# Mutating a nanobody against the ribonuclease P protein

An arginine on a helix marks this site on the ribonuclease P protein component from Pseudomonadota. The binder is a nanobody (VHH). All structures and mutation effects here are inferred from a model's predictions of the interface, not measured.

Target: MQRLTKHQRIRTRPEYGRVFNQSKKIHSPHFTLLVHWTMQDQPARLGLIISKKAAPKAVDRNRIKRLVRESFRRQKSLKAADYVVVAKPSVKQLTNQQVLTCLQHLWQRI

Starting nanobody: QVKLEESGGGLVQAGGSLRLSCAASGSTSGIYFMGWFRQAPGKEREFVADIILDDGDIYYADSVKGRFTIYRDNYKNTVYLQMNSLKPEDTAVYYCNALDLDTIRQYWGQGTQVTVSS

Folding the sequences together gives this model.
């Protein structure tokens, strides 16, 4: 299983801020995906926001983080962008497969 | 539907201190972080500091580390920016900023002027 490298992760708070300020927003029942287009020679990068309101237990937040990272890694042709996935409170009720299915549909709507 | 009100700006000599305050009101239960940006004349708005309300995690811009301290009131949606060892380069309009996850929007205050004389 391939892990995300540090070059595939959004690393700083100002970088997250730019995504929230300048992004295409794609809403779904369990997640919101924000897409901030970057230069063509940059890798696609992933950021995650999973608040305690969305998932109060740390084990659940870690589970959702792993599933989002796995779903991102499976995408073969994402354009150069910073992608932020924001979990909604309804996500804590989903099985792993339901989370992956929801995220797959979300990526297709980019 | 989040309102942010800054206060505490003013004129101060280099080496001095100021404390800024930002009070959030309205629908505040979805606020994830609150923080500060600043904008000097002719420059782009730049990040200063923020705090994640869930866990208290704090992030500072390199230019203010060791001089500025962000903290919050445990009983209110109010954040403070203690600014020490002020330099003329810190002269700017300081804006409070909040990210609300219920609306997926950033909210901004109207700004408070900080002027540091040499």
């Amino acid at each position: 299983m391939q892990r995300l490298t540090k070059h595939q992760r959004i690393r700083t708070r100002p970088e997250y801020g730019r995504v929230f300020n300048q992004s295409k927003k794609i809403h779904s029942p369990h997640f919101t995906l924000l897409v901030h287009w970057t230069m063509q020679d940059q890798p696609a990068r992933l950021g995650l926001i999973i608040s305690k309101k969305a998932a109060p237990k740390a084990v659940d937040r870690n589970r959702i983080k792993r599933l989002v990272r796995e779903s991102f890694r499976r995408q073969k042709s994402l354009k150069a962008a910073d992608y932020v996935v924001v979990a909604k409170p309804s996500v804590k009720q989903l099985t792993n497969q339901q989370v992956l299915t929801c995220l797959q549909h979300l990526w297709q709507r980019i | 539907q989040v309102k942010l009100e800054e206060s505490g700006g003013g004129l101060v000599q280099a080496g001095g201190s100021l404390r800024l305050s930002c009070a959030a009101s309205g629908s505040t239960s979805g606020i994830y972080f609150m923080g500060w940006f600043r904008q000097a004349p002719g420059k782009e708005r730049e990040f200063v500091a923020d705090i994640i309300l869930d866990d208290g995690d704090i992030y500072y811009a390199d230019s203010v580390k060791g001089r500025f301290t962000i903290y919050r009131d445990n009983y209110k949606n109010t954040v403070y920016l203690q600014m020490n060892s002020l330099k003329p380069e810190d002269t700017a309009v300081y804006y409070c900023n909040a990210l609300d996850l219920d609306t997926i929007r950033q909210y901004w205050g109207q700004g408070t002027q900080v002027t540091v004389s040499s």

Numbering is sequential along each chain, not by an antibody scheme. The arginine is target R13, initially paired with binder D50 and D57. Binder CDR3 lies against target F20, and CDR2 reaches the target loop at K52. Each mutant is made from the running best and compared with it.

## T to I at position 28

What does a hydrophobic side chain do here in CDR1?

Result: Predicted binding is improved, and this mutant becomes the running best. Neither residue touches the target steadily, so contacts do not explain the gain.

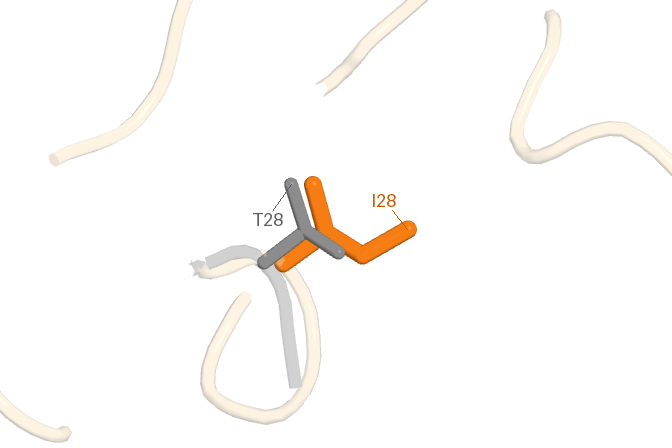
T to I at position 28, with no target residue close enough to draw; close-ups show old side chains gray, new ones orange and target residues blue. Each close-up shows one of several predicted models, with close polar atoms joined by dashes; the text goes by what most predictions agree on, which may be fewer bonds.

## D to N at position 54

Can an amide replace this CDR2 acid?

Result: The mutant is far less likely to bind, by the model, and is dropped. D54 packs against target K52 and hydrogen-bonds with its backbone, whereas N54 yields no reliable complex. The shapes are similar, which points to charge.

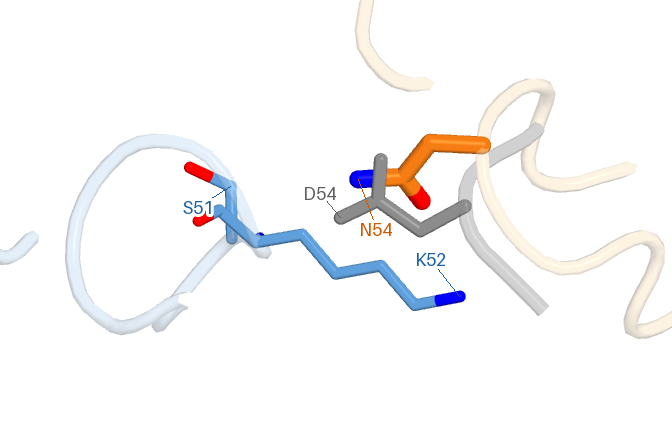
D to N at position 54, beside target S51 and K52.

## G to V at position 30, Y to L at position 32

How does CDR1 take these aliphatic residues?

Result: A large predicted loss rules the pair out. Binder G30 grazes target K53, and Y32 rests on target I49 and S51. The mutant cannot be placed with confidence, and either mutation could be responsible.

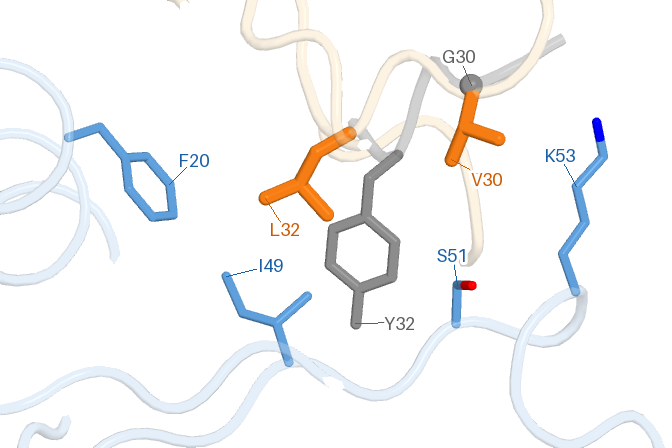
G to V at position 30 and Y to L at position 32, near target I49, S51 and K53.

## D to S at position 57, I to T at position 58

What happens with small hydroxyl residues in CDR2?

Result: The calculation strongly disfavors them, so the running best stands. Binder D57's salt bridge to target R13 disappears, as does I58's faint touch. Binder Y59, I104 and Q106 also lose packing, though L101 gains target F20. The lost charge is a plausible but unisolated cause.

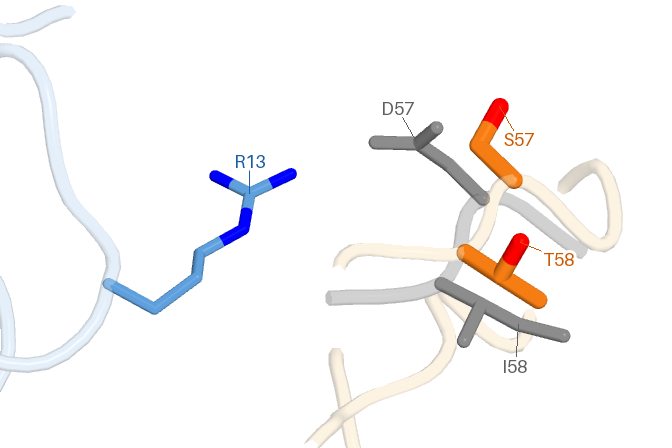
D to S at position 57 and I to T at position 58, near target R13.

## Y to F at position 59

Does this CDR2 ring need its hydroxyl?

Result: Predicted binding is reduced, and tyrosine stays. Y59 lies against target T12, R13 and P14, while F59 keeps only R13. The hydroxyl may extend the ring's reach.

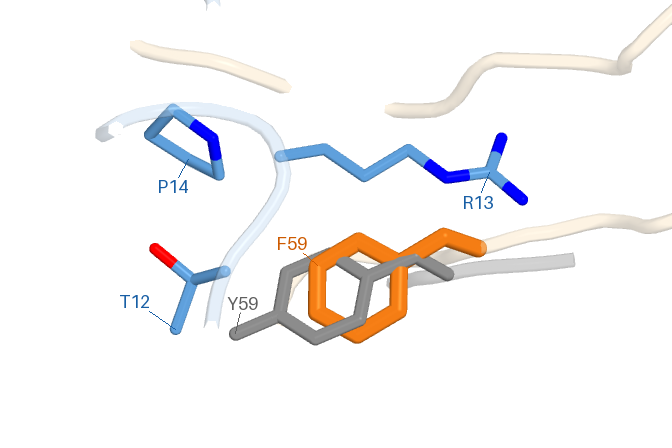
Y to F at position 59, with target T12, R13 and P14.

## D to A at position 54

Is a methyl group enough here?

Result: This mutation is predicted to be very damaging and is discarded. Alanine lacks the carboxylate that D54 presents to target K52, and no dependable binding arrangement emerges.

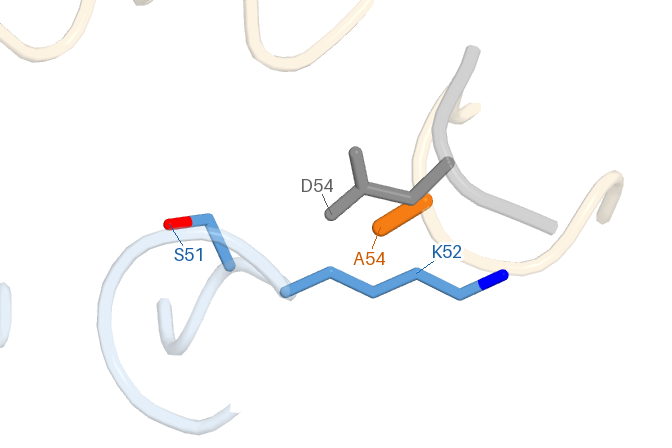
D to A at position 54, beside target S51 and K52.

## D to S at position 55, L to V at position 99

What follows from shortening side chains in CDR2 and CDR3?

Result: Predicted binding is sharply reduced, and neither mutation is kept. Binder D55 has no lasting target contact, while L99 leans on target F20. Valine may fall short, but the placement is uncertain and the mutations are not separated.

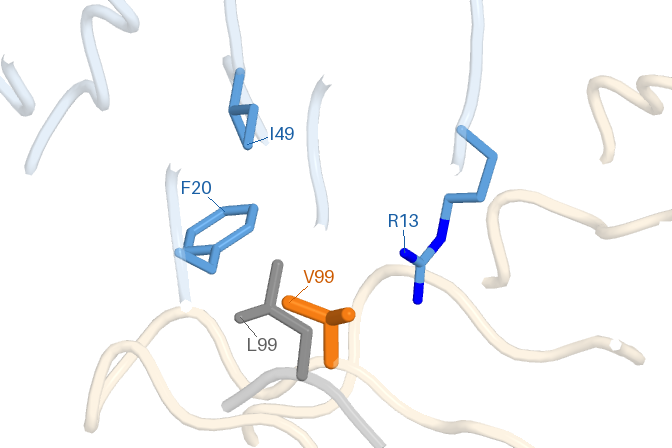
L to V at position 99, with target R13, F20 and I49.

## G to Y at position 30, D to R at position 54

How do bulkier residues fare by the target loop?

Result: The pair brings a large predicted loss and is set aside, with no trustworthy complex. Binder R54 could be repelled by target K52, or Y30 could crowd target K53, which glycine only brushes.

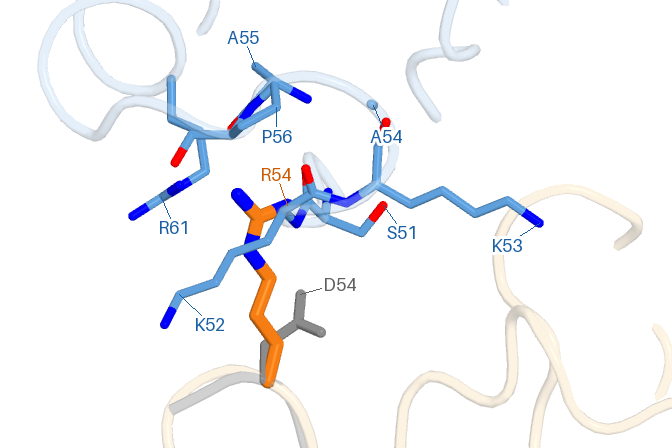
D to R at position 54, laid onto the earlier design's pose near target K52, K53 and R61.

## A to V at position 98, Q to M at position 106

What do more hydrophobic residues do in CDR3?

Result: The calculation favors this mutant, which becomes the running best. Binder Q106 hydrogen-bonds to target N21 and the G17 backbone and touches F20. M106 gives up those bonds and packs against G17 and F20, so nonpolar contact may suit this helix face. Position 98 makes no consistent target contact either way, but could still contribute.

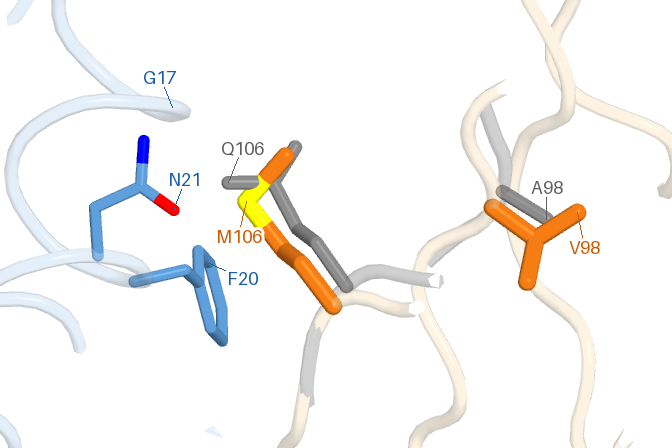
A to V at position 98 and Q to M at position 106, near target G17, F20 and N21.

## D to Y at position 54

Can an aromatic ring stand in for the acid?

Result: By the model, the mutant is much less likely to bind, so D54 remains. Its bonds to target K52 give way to an unresolved placement, consistent with a need for negative charge.

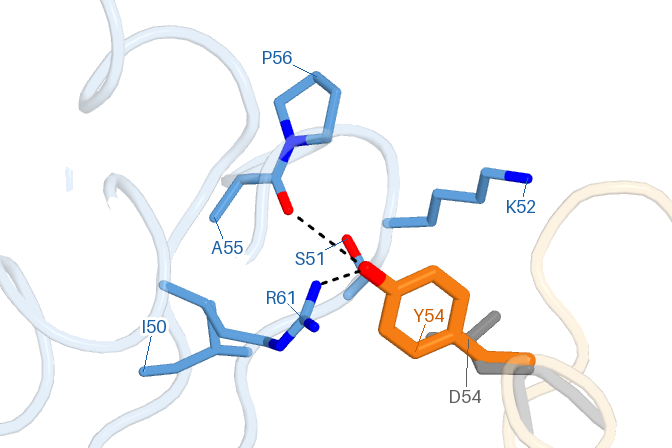
D to Y at position 54, near target S51, K52 and R61.

## Y to F at position 59, with V98 and M106

How does phenylalanine fare in this background?

Result: It is disfavored by the calculation and not adopted. F59 holds target R13 and P14 but misses T12, the contact lost in both phenylalanine mutants.

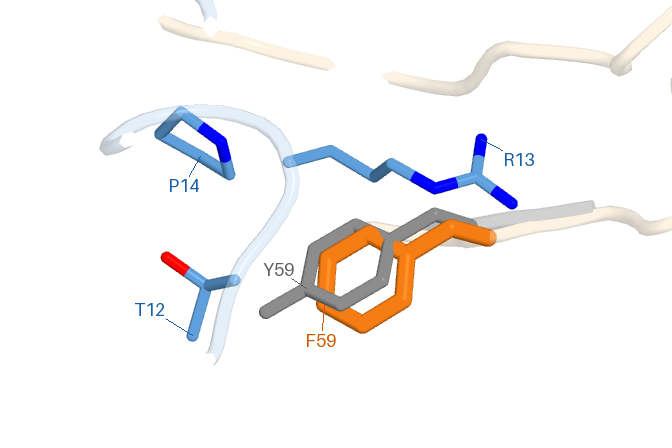
Y to F at position 59, with target T12, R13 and P14.

## D to E at position 54

What about a longer acid?

Result: Glutamate is predicted to be tolerated, with essentially no change, and the running best keeps aspartate. E54 retains packing and a hydrogen bond to the target K52 backbone, loses the bond from its own backbone, and adds contact with S51. Binder M106 also reaches target N21. Charge seems to matter more than length.

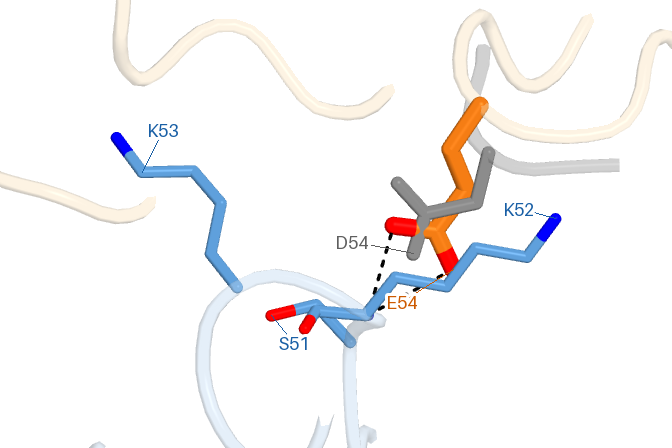
D to E at position 54, beside target S51, K52 and K53.

## D to N at position 54, with V98 and M106

How does the amide behave in this background?

Result: A large predicted loss leaves the running best unchanged. N54 still touches target K52 but without the hydrogen bonds, and binder D57 loses its salt bridge to target R13. The lysine-rich loop appears to prefer an acid.

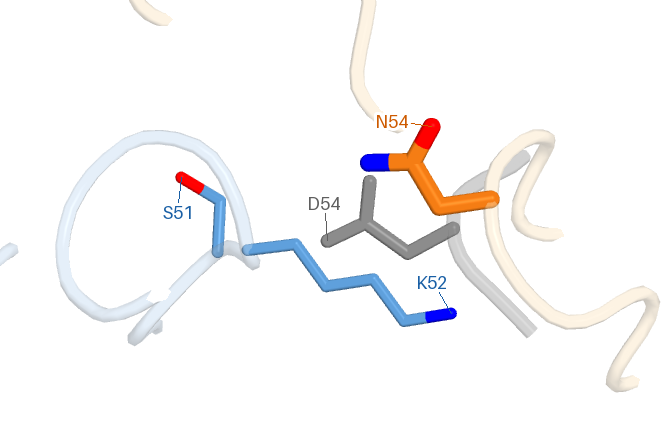
D to N at position 54, beside target S51 and K52.

## F to D at position 33

What happens when a CDR1 ring becomes an acid?

Result: The mutation is predicted to be advantageous and joins the running best. F33 has no stable target contact, whereas D33 forms a salt bridge with target R13. That arginine changes partners, leaving binder I52, D57 and Y59 for a hydrogen bond with N97 and packing with L99. Binder S29 also gains a backbone hydrogen bond to target K53. The new charge probably draws R13 toward CDR3.

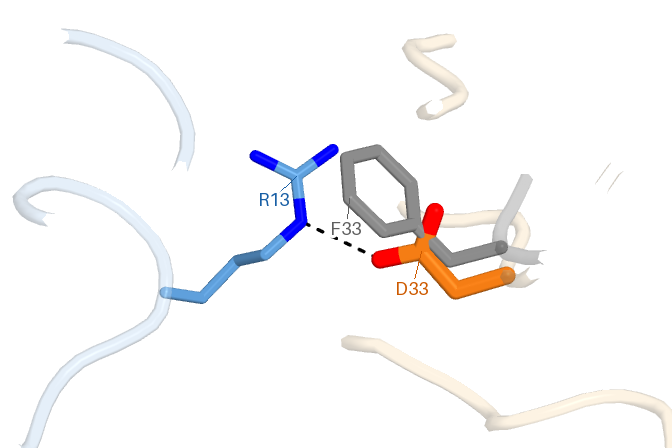
F to D at position 33, with target R13.

## N to Y at position 97

Does a larger polar residue suit this CDR3 position?

Result: Predicted binding is greatly reduced, so asparagine stays. N97's hydrogen bond to target R13 becomes a glancing contact, and binder L99 loses R13 too. The ring may displace the arginine.

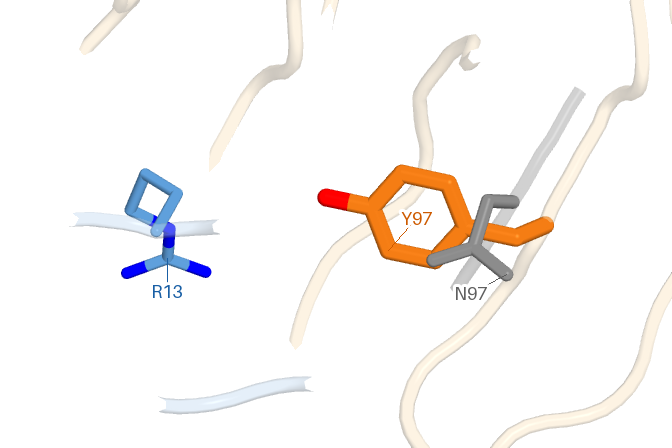
N to Y at position 97, with target R13.

## L to T at position 99

Can a small polar residue replace this leucine?

Result: The calculation heavily disfavors threonine, and it is not carried forward. Binder L99 spans target R13 and F20, while T99 reaches only F20. Binder M106 shifts from target N21 to F20. Leucine's length and nonpolar surface probably both help.

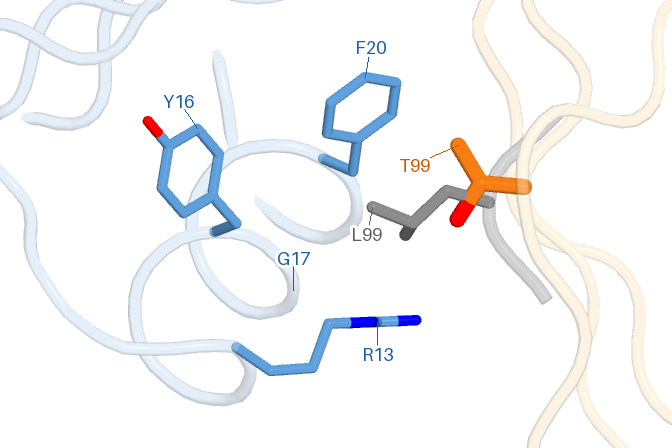
L to T at position 99, with target R13, Y16, G17 and F20.

## What this target wants

The best design carries I28, D33, V98 and M106. By the model it is far more likely to bind than the start, and its predicted interface is confident.

Final nanobody: QVKLEESGGGLVQAGGSLRLSCAASGSISGIYDMGWFRQAPGKEREFVADIILDDGDIYYADSVKGRFTIYRDNYKNTVYLQMNSLKPEDTAVYYCNVLDLDTIRMYWGQGTQVTVSS

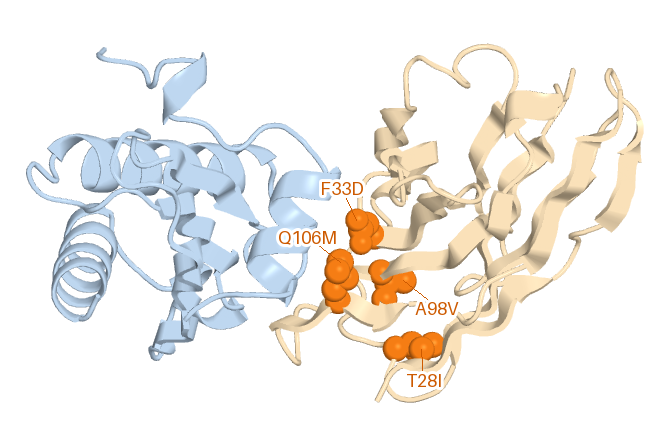
The final complex, with the target pale blue, the binder pale orange and side chains that differ from the start as orange spheres.

Around target R13, the predictions favor acids and a compact hydrogen-bonding partner: binder D33, D50 and N97, with framework F37 and F47 packing alongside. At target K52, they favor aspartate or glutamate at binder position 54.

The remaining side-chain contacts are largely nonpolar. Binder L99, L101 and I104 cover target F20, I104 extends to K25, L34 and V86, and M106 lies on G17 and N21. Binder Y32 rests on target I49 and S51. Several of these binder residues are never mutated alone, so their roles rest on modelled contacts.

The predictions argue against losing the negative charge at binder position 54, placing a bulky ring at 97 or shortening the leucine at 99. They also prefer tyrosine to phenylalanine at 59, though that comparison predates D33.